The target was the transcription termination/antitermination protein NusG from Planctomycetota.

Target sequence: MDWYILKVQSNREDSIRETLQRRIAMQGMDQWFGEVVVPKEQVTEFKSGKKRVVLRKLYPGYILVNMILNDETWFLVRETGGIGDFTGSGGKPSPMLPQDVAKLLNKGEEKSEETPKLKINFKKGDRVKINEGTFENFEGEVEQIDEANGRVTVMLSIFGRSTPVDIEYWQIETV

Starting minibinder sequence: SRREENEEIIREFKELVRKFEEKGYITEEERQEIFDLLDAAADFPEPAFNMRLLNLAAALMRAKKAANQ

Modelled complex:
Amino acid sequence: MDWYILKVQSNREDSIRETLQRRIAMQGMDQWFGEVVVPKEQVTEFKSGKKRVVLRKLYPGYILVNMILNDETWFLVRETGGIGDFTGSGGKPSPMLPQDVAKLLNKGEEKSEETPKLKINFKKGDRVKINEGTFENFEGEVEQIDEANGRVTVMLSIFGRSTPVDIEYWQIETV
Amino acid sequence: SRREENEEIIREFKELVRKFEEKGYITEEERQEIFDLLDAAADFPEPAFNMRLLNLAAALMRAKKAANQ
């Protein structure tokens, strides 16, 4: 069995994977196929004061299939709705090298096994703009950074009077 | 004095608020409410006064954004 890259319709990768898996089972071809994978990476988002880990597609518009390539398996894949073609040069499917597959799958697993640490790219003294919330579009200077809680104290000035406000780090950007 | 300084800033802020009313970003009723809140802050200690200014400025910016949509 080799790994192949299939070009599929964007934003349909997961549903096409499920459809392909179902067709393999329905046609009794399980012995010719291994896994069907949508490559994803973990990304940490910090929204509404909560840390969450989301999966993002590594290669939108592509899925990986482990299969034995013959006329019957090729036809099953090509007839599956939303699959355009195998990737390859010269009109022939090109299998992935085992080391490239391992790197791709390990790259996703490596990110999922580590809890991403919160990285705040602001420093005291940086000028920032608030992107959302009560003080949207206000600009100020970073006074203090609380990396443990993802909070930044920004000094906002109105008519020469400054007030410190606590803002979530994803609510600001440098100017 | 603190009150004199606050009152000077209140006058400047009121000029801005009137411009927002003239442009149609706020109504006459909203302008008067903001004036009343500014005047009530004239005797506030500096941290409370500064926070009142910031909150009212944020309200004006929201009104401008809504009017421009």

All structures and binding outcomes here were computed, and none was checked by experiment.

The first candidate carried I9L, M51Q, L53Q and L54V. In predicted binding, it was a large step backward from the starting design, which remained the parent sequence. It could not be placed reliably on the target. Binder L53 had rested against target I158 and R161, and L54 against target F135, F138, L156, I158 and T163. A polar glutamine and a shorter valine probably suited this largely greasy surface poorly.

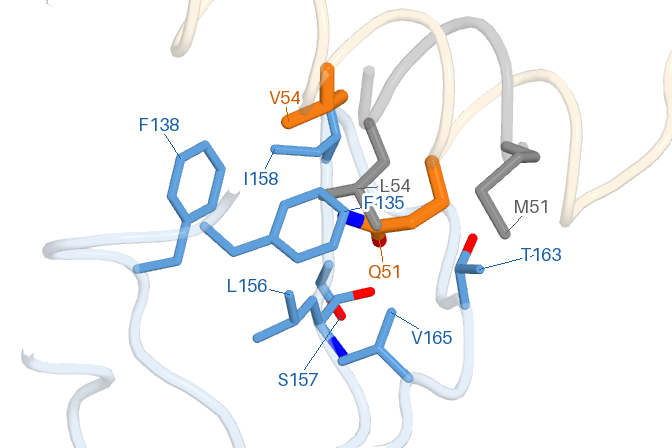
L54V and M51Q overlaid on the parent pose near target F135, F138 and T163, with old side chains gray, new ones orange and target residues blue. Dashes in these pictures mark polar contacts in a single prediction; the description keeps to bonds found in a majority of the models.

When E5A, I9T, F13M and A57F were modeled, the complex was stabilized, and this candidate became the parent sequence. The pose shifted. In binder helix 1, A5 traded a salt bridge to target R161 for a backbone hydrogen bond, T9 added another hydrogen bond to that arginine, and M13 stayed against target F159. In helix 3, F57 met target F138 and I158 as alanine had, plausibly burying more surface, though no single mutation could take the credit.

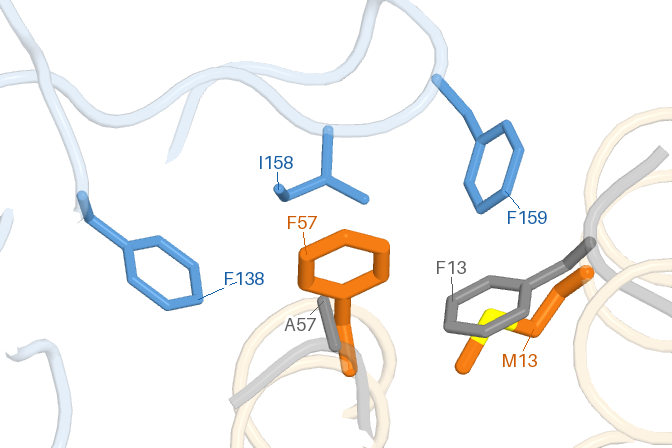
A57F and F13M beside target F138, I158 and F159.

Next came N6M, M13F and N50Y, giving a binder predicted to be much looser, with no dependable pose. Both binder asparagines had donated or accepted hydrogen bonds at target R161, and N50 also at target S162 and T163. Larger side chains lacking the amide may have disrupted that network.

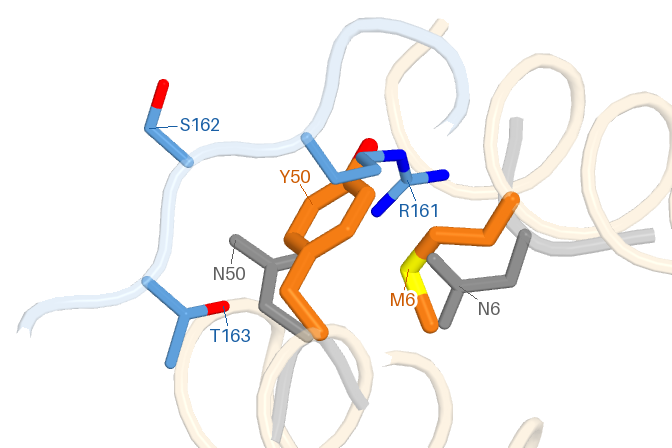
N50Y and N6M overlaid on the parent pose near target R161, S162 and T163.

E15A, N55R and K65R improved predicted binding and were carried forward. Binder R55 lay against target F135, which asparagine had only grazed, perhaps because arginine's long side chain reaches aromatic rings more readily. The gain came even though R65 gave up a salt bridge to target E136 and binder M61 left target F138. Position 15 made no lasting contact either way.

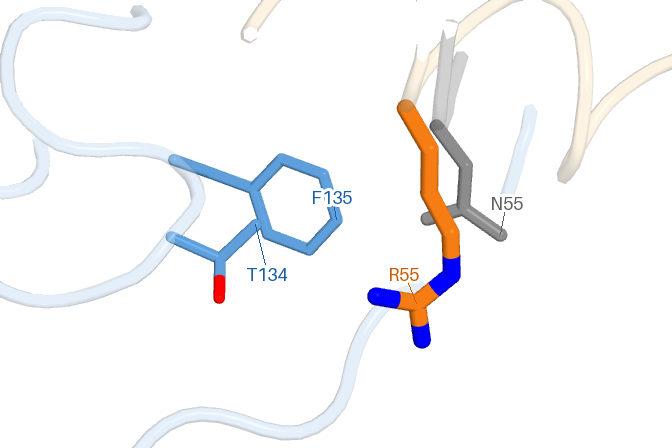
N55R beside target T134 and F135.

For predicted binding, T9Q, E12W, L54T and R62S were a major setback, leaving the pose uncertain. Binder T9 and E12 had touched target F159, and R62 had hydrogen-bonded to the backbone of target T134. Serine may have been too short to keep that bond, and threonine too small and polar to replace L54.

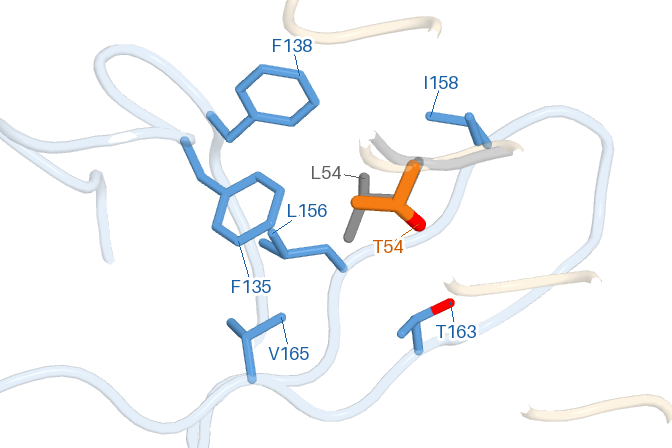
L54T overlaid on the parent pose among target F135, F138, L156 and I158.

Modeling M13F, M51L, R55K and R65K strongly destabilized the complex. Binder F13 and L51 kept their respective contacts with target F159 and T163. K65 restored the salt bridge to target E136, while K55 lost hold of target F135. That hinted that covering F135 mattered more than the charge pair, although the contacts did not fully explain so large a drop.

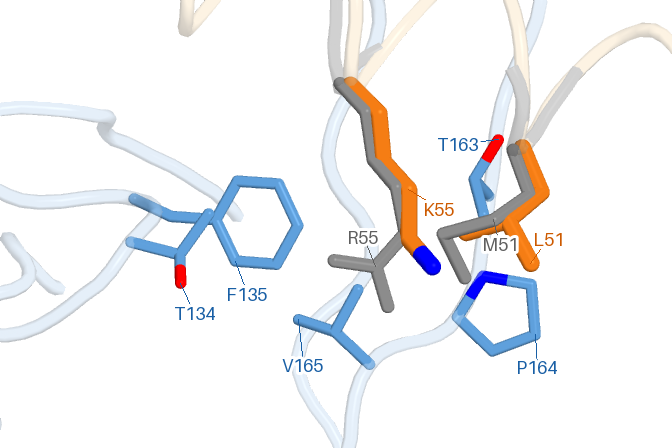
M51L and R55K beside target F135, T163 and V165.

The candidate with N6Q, L37Q, F44M and A48E was predicted to bind more tightly and became the parent sequence. Binder Q6 lost the hydrogen bond to target R161, and the other mutated positions had no steady target contact before or after. Elsewhere, binder E46 gained a salt bridge to R161, while N50 lost its bonds to target S162 and T163 and L16 eased off target F159. The benefit may have been indirect, through the new charge pair.

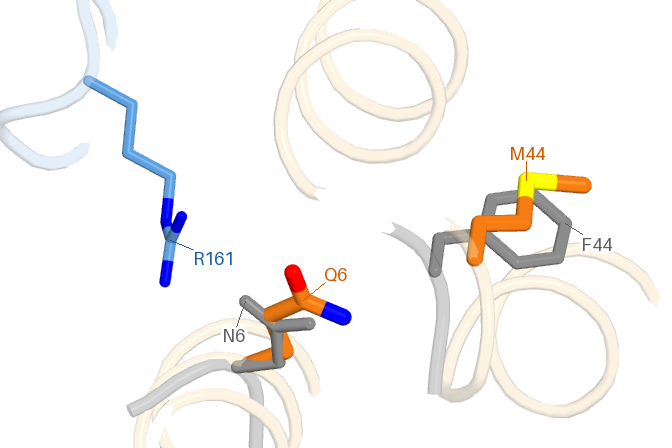
N6Q and F44M shown with target R161.

Q6Y, N50Q, L54Y and R65N greatly weakened predicted binding, and no trustworthy pose emerged. Tyrosine may have crowded the hydrophobic site of binder L54, while glutamine's extra carbon could have misplaced the amide with which N50 had bonded to target R161.

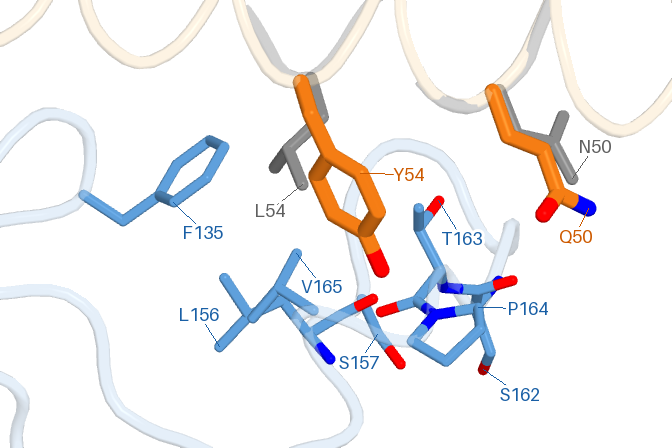
L54Y and N50Q overlaid on the parent pose near target F135, L156, S162 and T163.

In computed binding, E46K, F49V, M51V and R65Q fell far behind the parent sequence, with no settled placement. Lysine replaced the negative partner of target R161 with a like charge, presumably inviting repulsion. The valines also shortened binder side chains that had leaned on target R161 and T163.

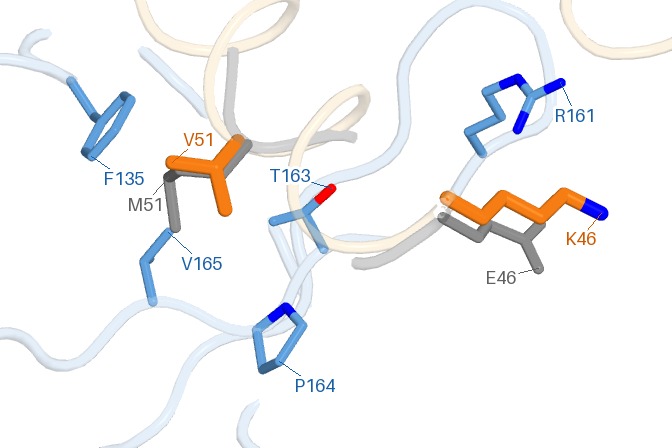
E46K and M51V overlaid on the parent pose near target R161 and T163.

With L16Q, M51F, F57L and R65H, the modeled complex was much less stable. Binder L57 still met target F138 and I158 but missed F159, which phenylalanine had reached in the parent sequence. F51 moved from target T163 to F135. Since binder positions 16 and 65 were already marginal, these packing changes seemed the likelier causes.

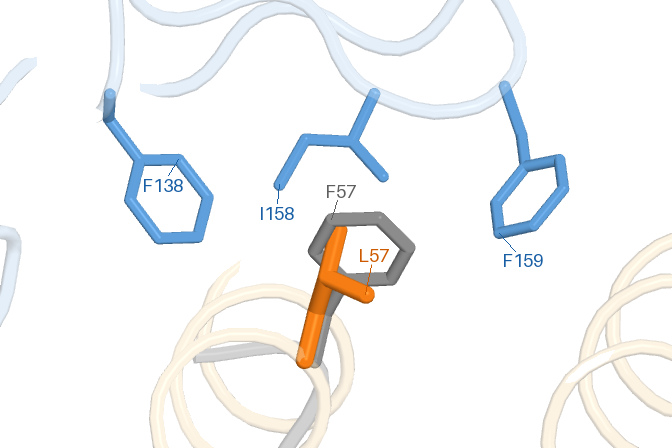
F57L beside target F138, I158 and F159.

E12K, F49I and M51L produced a binder expected to be far looser, whose pose was unresolved. The original residues had touched target F159, R161 and T163, respectively. Losing an aromatic ring beside the arginine, or adding positive charge nearby, might have been responsible.

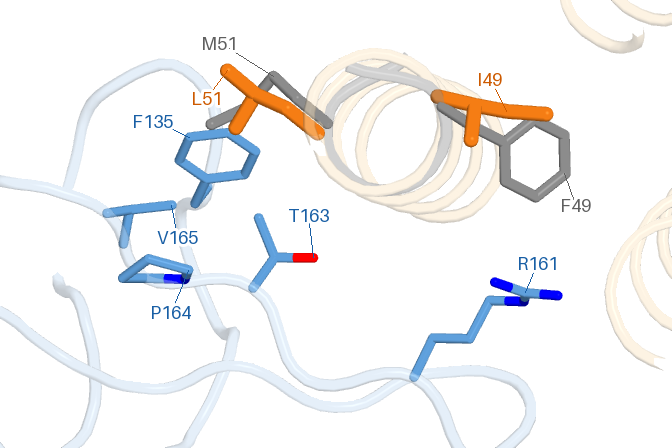
M51L and F49I overlaid on the parent pose near target R161 and T163.

M13F, L53M, L54V and R55K sharply reduced predicted affinity. Binder M53 let go of target I158 and F159, V54 no longer reached target L156, and K55 only brushed target F135. F13 stayed on F159, but binder M51, F57 and A58 also lost contacts, suggesting looser packing along helix 3.

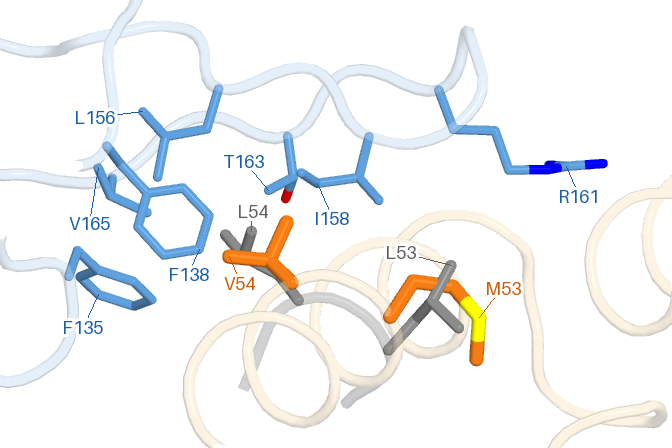
L54V and L53M beside target F135, F138, L156 and I158.

In terms of predicted binding, E12Q, F57M, A58K and R65Y were a large loss and yielded no convincing pose. Binder A58 had sat against target F135 and F138, where a long, charged lysine was probably hard to accommodate. Methionine also removed the broad ring at binder position 57.

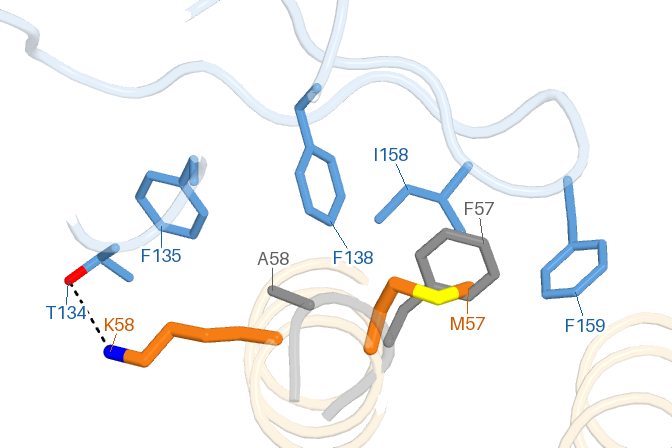
A58K and F57M overlaid on the parent pose near target F135, F138 and I158.

When A5Q, L54V, R55L and R65H were modeled, the complex was greatly destabilized. Binder Q5 kept its backbone bond to target R161, and L55 still covered target F135. V54, however, lost target L156, I158 and T163, again suggesting that valine was too short. Binder F57 also slipped off target F159, and A58 off F135.

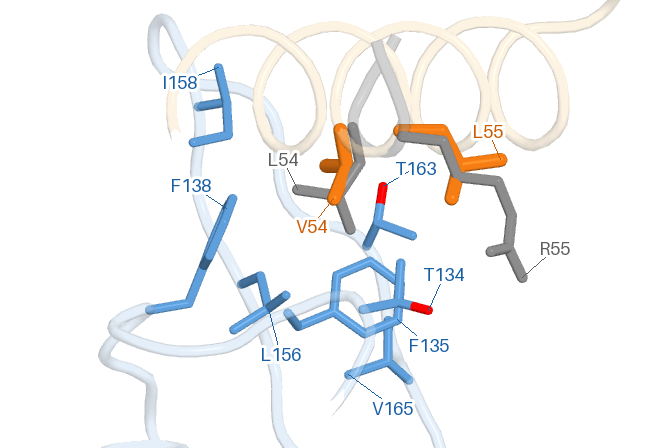
L54V and R55L beside target F135, F138, L156 and I158.

Another candidate combined T9S, E46G, L53G and R55L and was predicted to bind far more loosely, without a reliable pose. The glycines removed the binder's charged partner for target R161 and a leucine covering target I158 and F159. Being flexible, they may also have weakened helix 3.

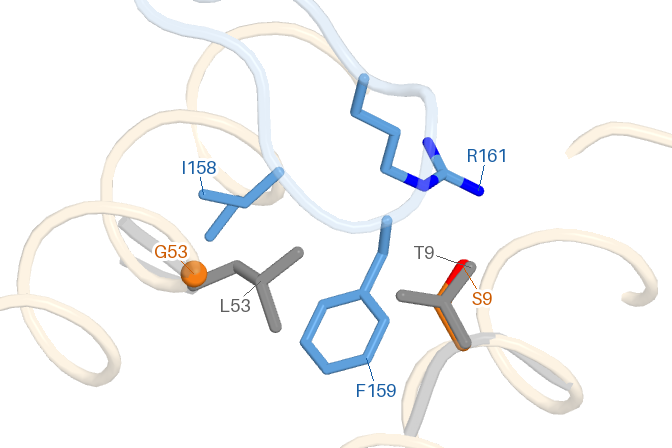
T9S and L53G overlaid on the parent pose near target I158, F159 and R161.

N50T, A58M and R65T severely weakened computed binding and left the placement in doubt. Binder T50 may not have reached target R161 as asparagine had. M58, though hydrophobic, was perhaps too bulky beside target F135 and F138, consistent with the earlier lysine result.

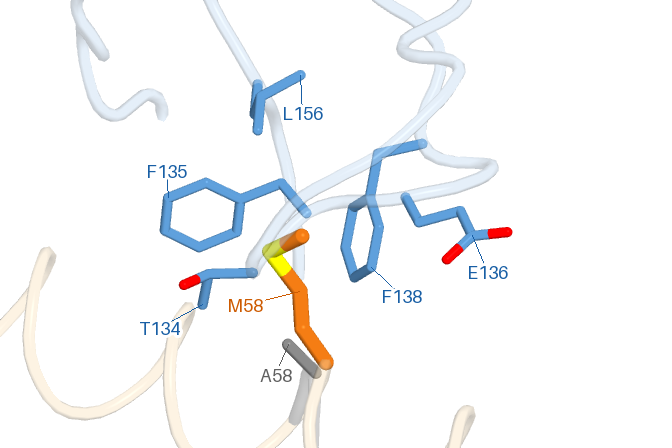
A58M overlaid on the parent pose near target T134, F135 and F138.

In predicted binding, E46L, L54Q and F57H were a long step backward, with no credible pose. Leucine could not form the salt bridge to target R161, and the more polar glutamine and histidine were probably poor partners for target F138 and I158.

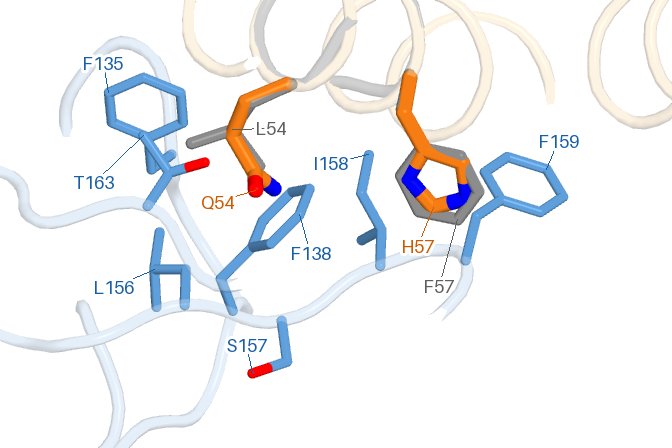
L54Q and F57H overlaid on the parent pose near target F138, L156, I158 and F159.

The best design overall carried E5A, N6Q, I9T, F13M, E15A, L37Q, F44M, A48E, N55R, A57F and K65R, and was predicted to bind far better than the start.

Final sequence: SRREAQEETIREMKALVRKFEEKGYITEEERQEIFDQLDAAADMPEPEFNMRLLRLFAALMRAKRAANQ

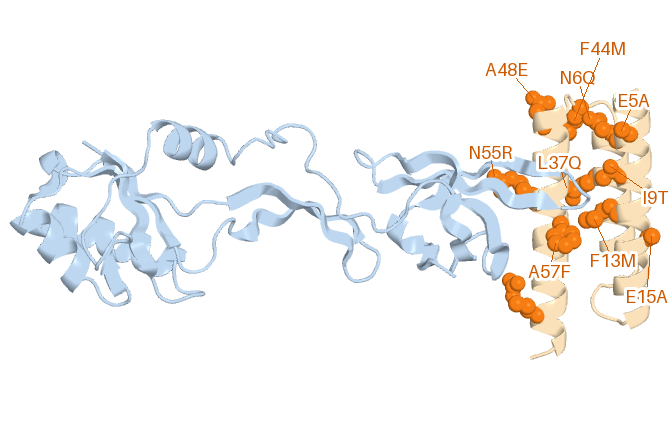
The whole final complex, with the target pale blue, the binder pale orange and side chains that differ from the start as orange spheres.

Because mutations always came in groups, the preferences at individual positions remained inferences. The predictions favored a hydrophobic face on binder helix 3 covering target F135, F138, L156, I158 and F159: leucines at 53 and 54, phenylalanine at 57 and a small alanine at 58. Around these, binder M51 met target T163, R55 lay on target F135, and R62 bonded to the backbone of target T134, while E12 and M13 met F159 from helix 1. They also favored surrounding target R161 with an acidic residue at binder position 46, an aromatic ring at 49, and hydrogen bonds from T9, N50 and the backbone at 5. A salt bridge from binder position 65 to target E136 appeared dispensable.

The predictions disfavored candidates that shortened the central leucines or made them polar, removed the phenylalanine at 57, enlarged A58, or replaced E46 or N50.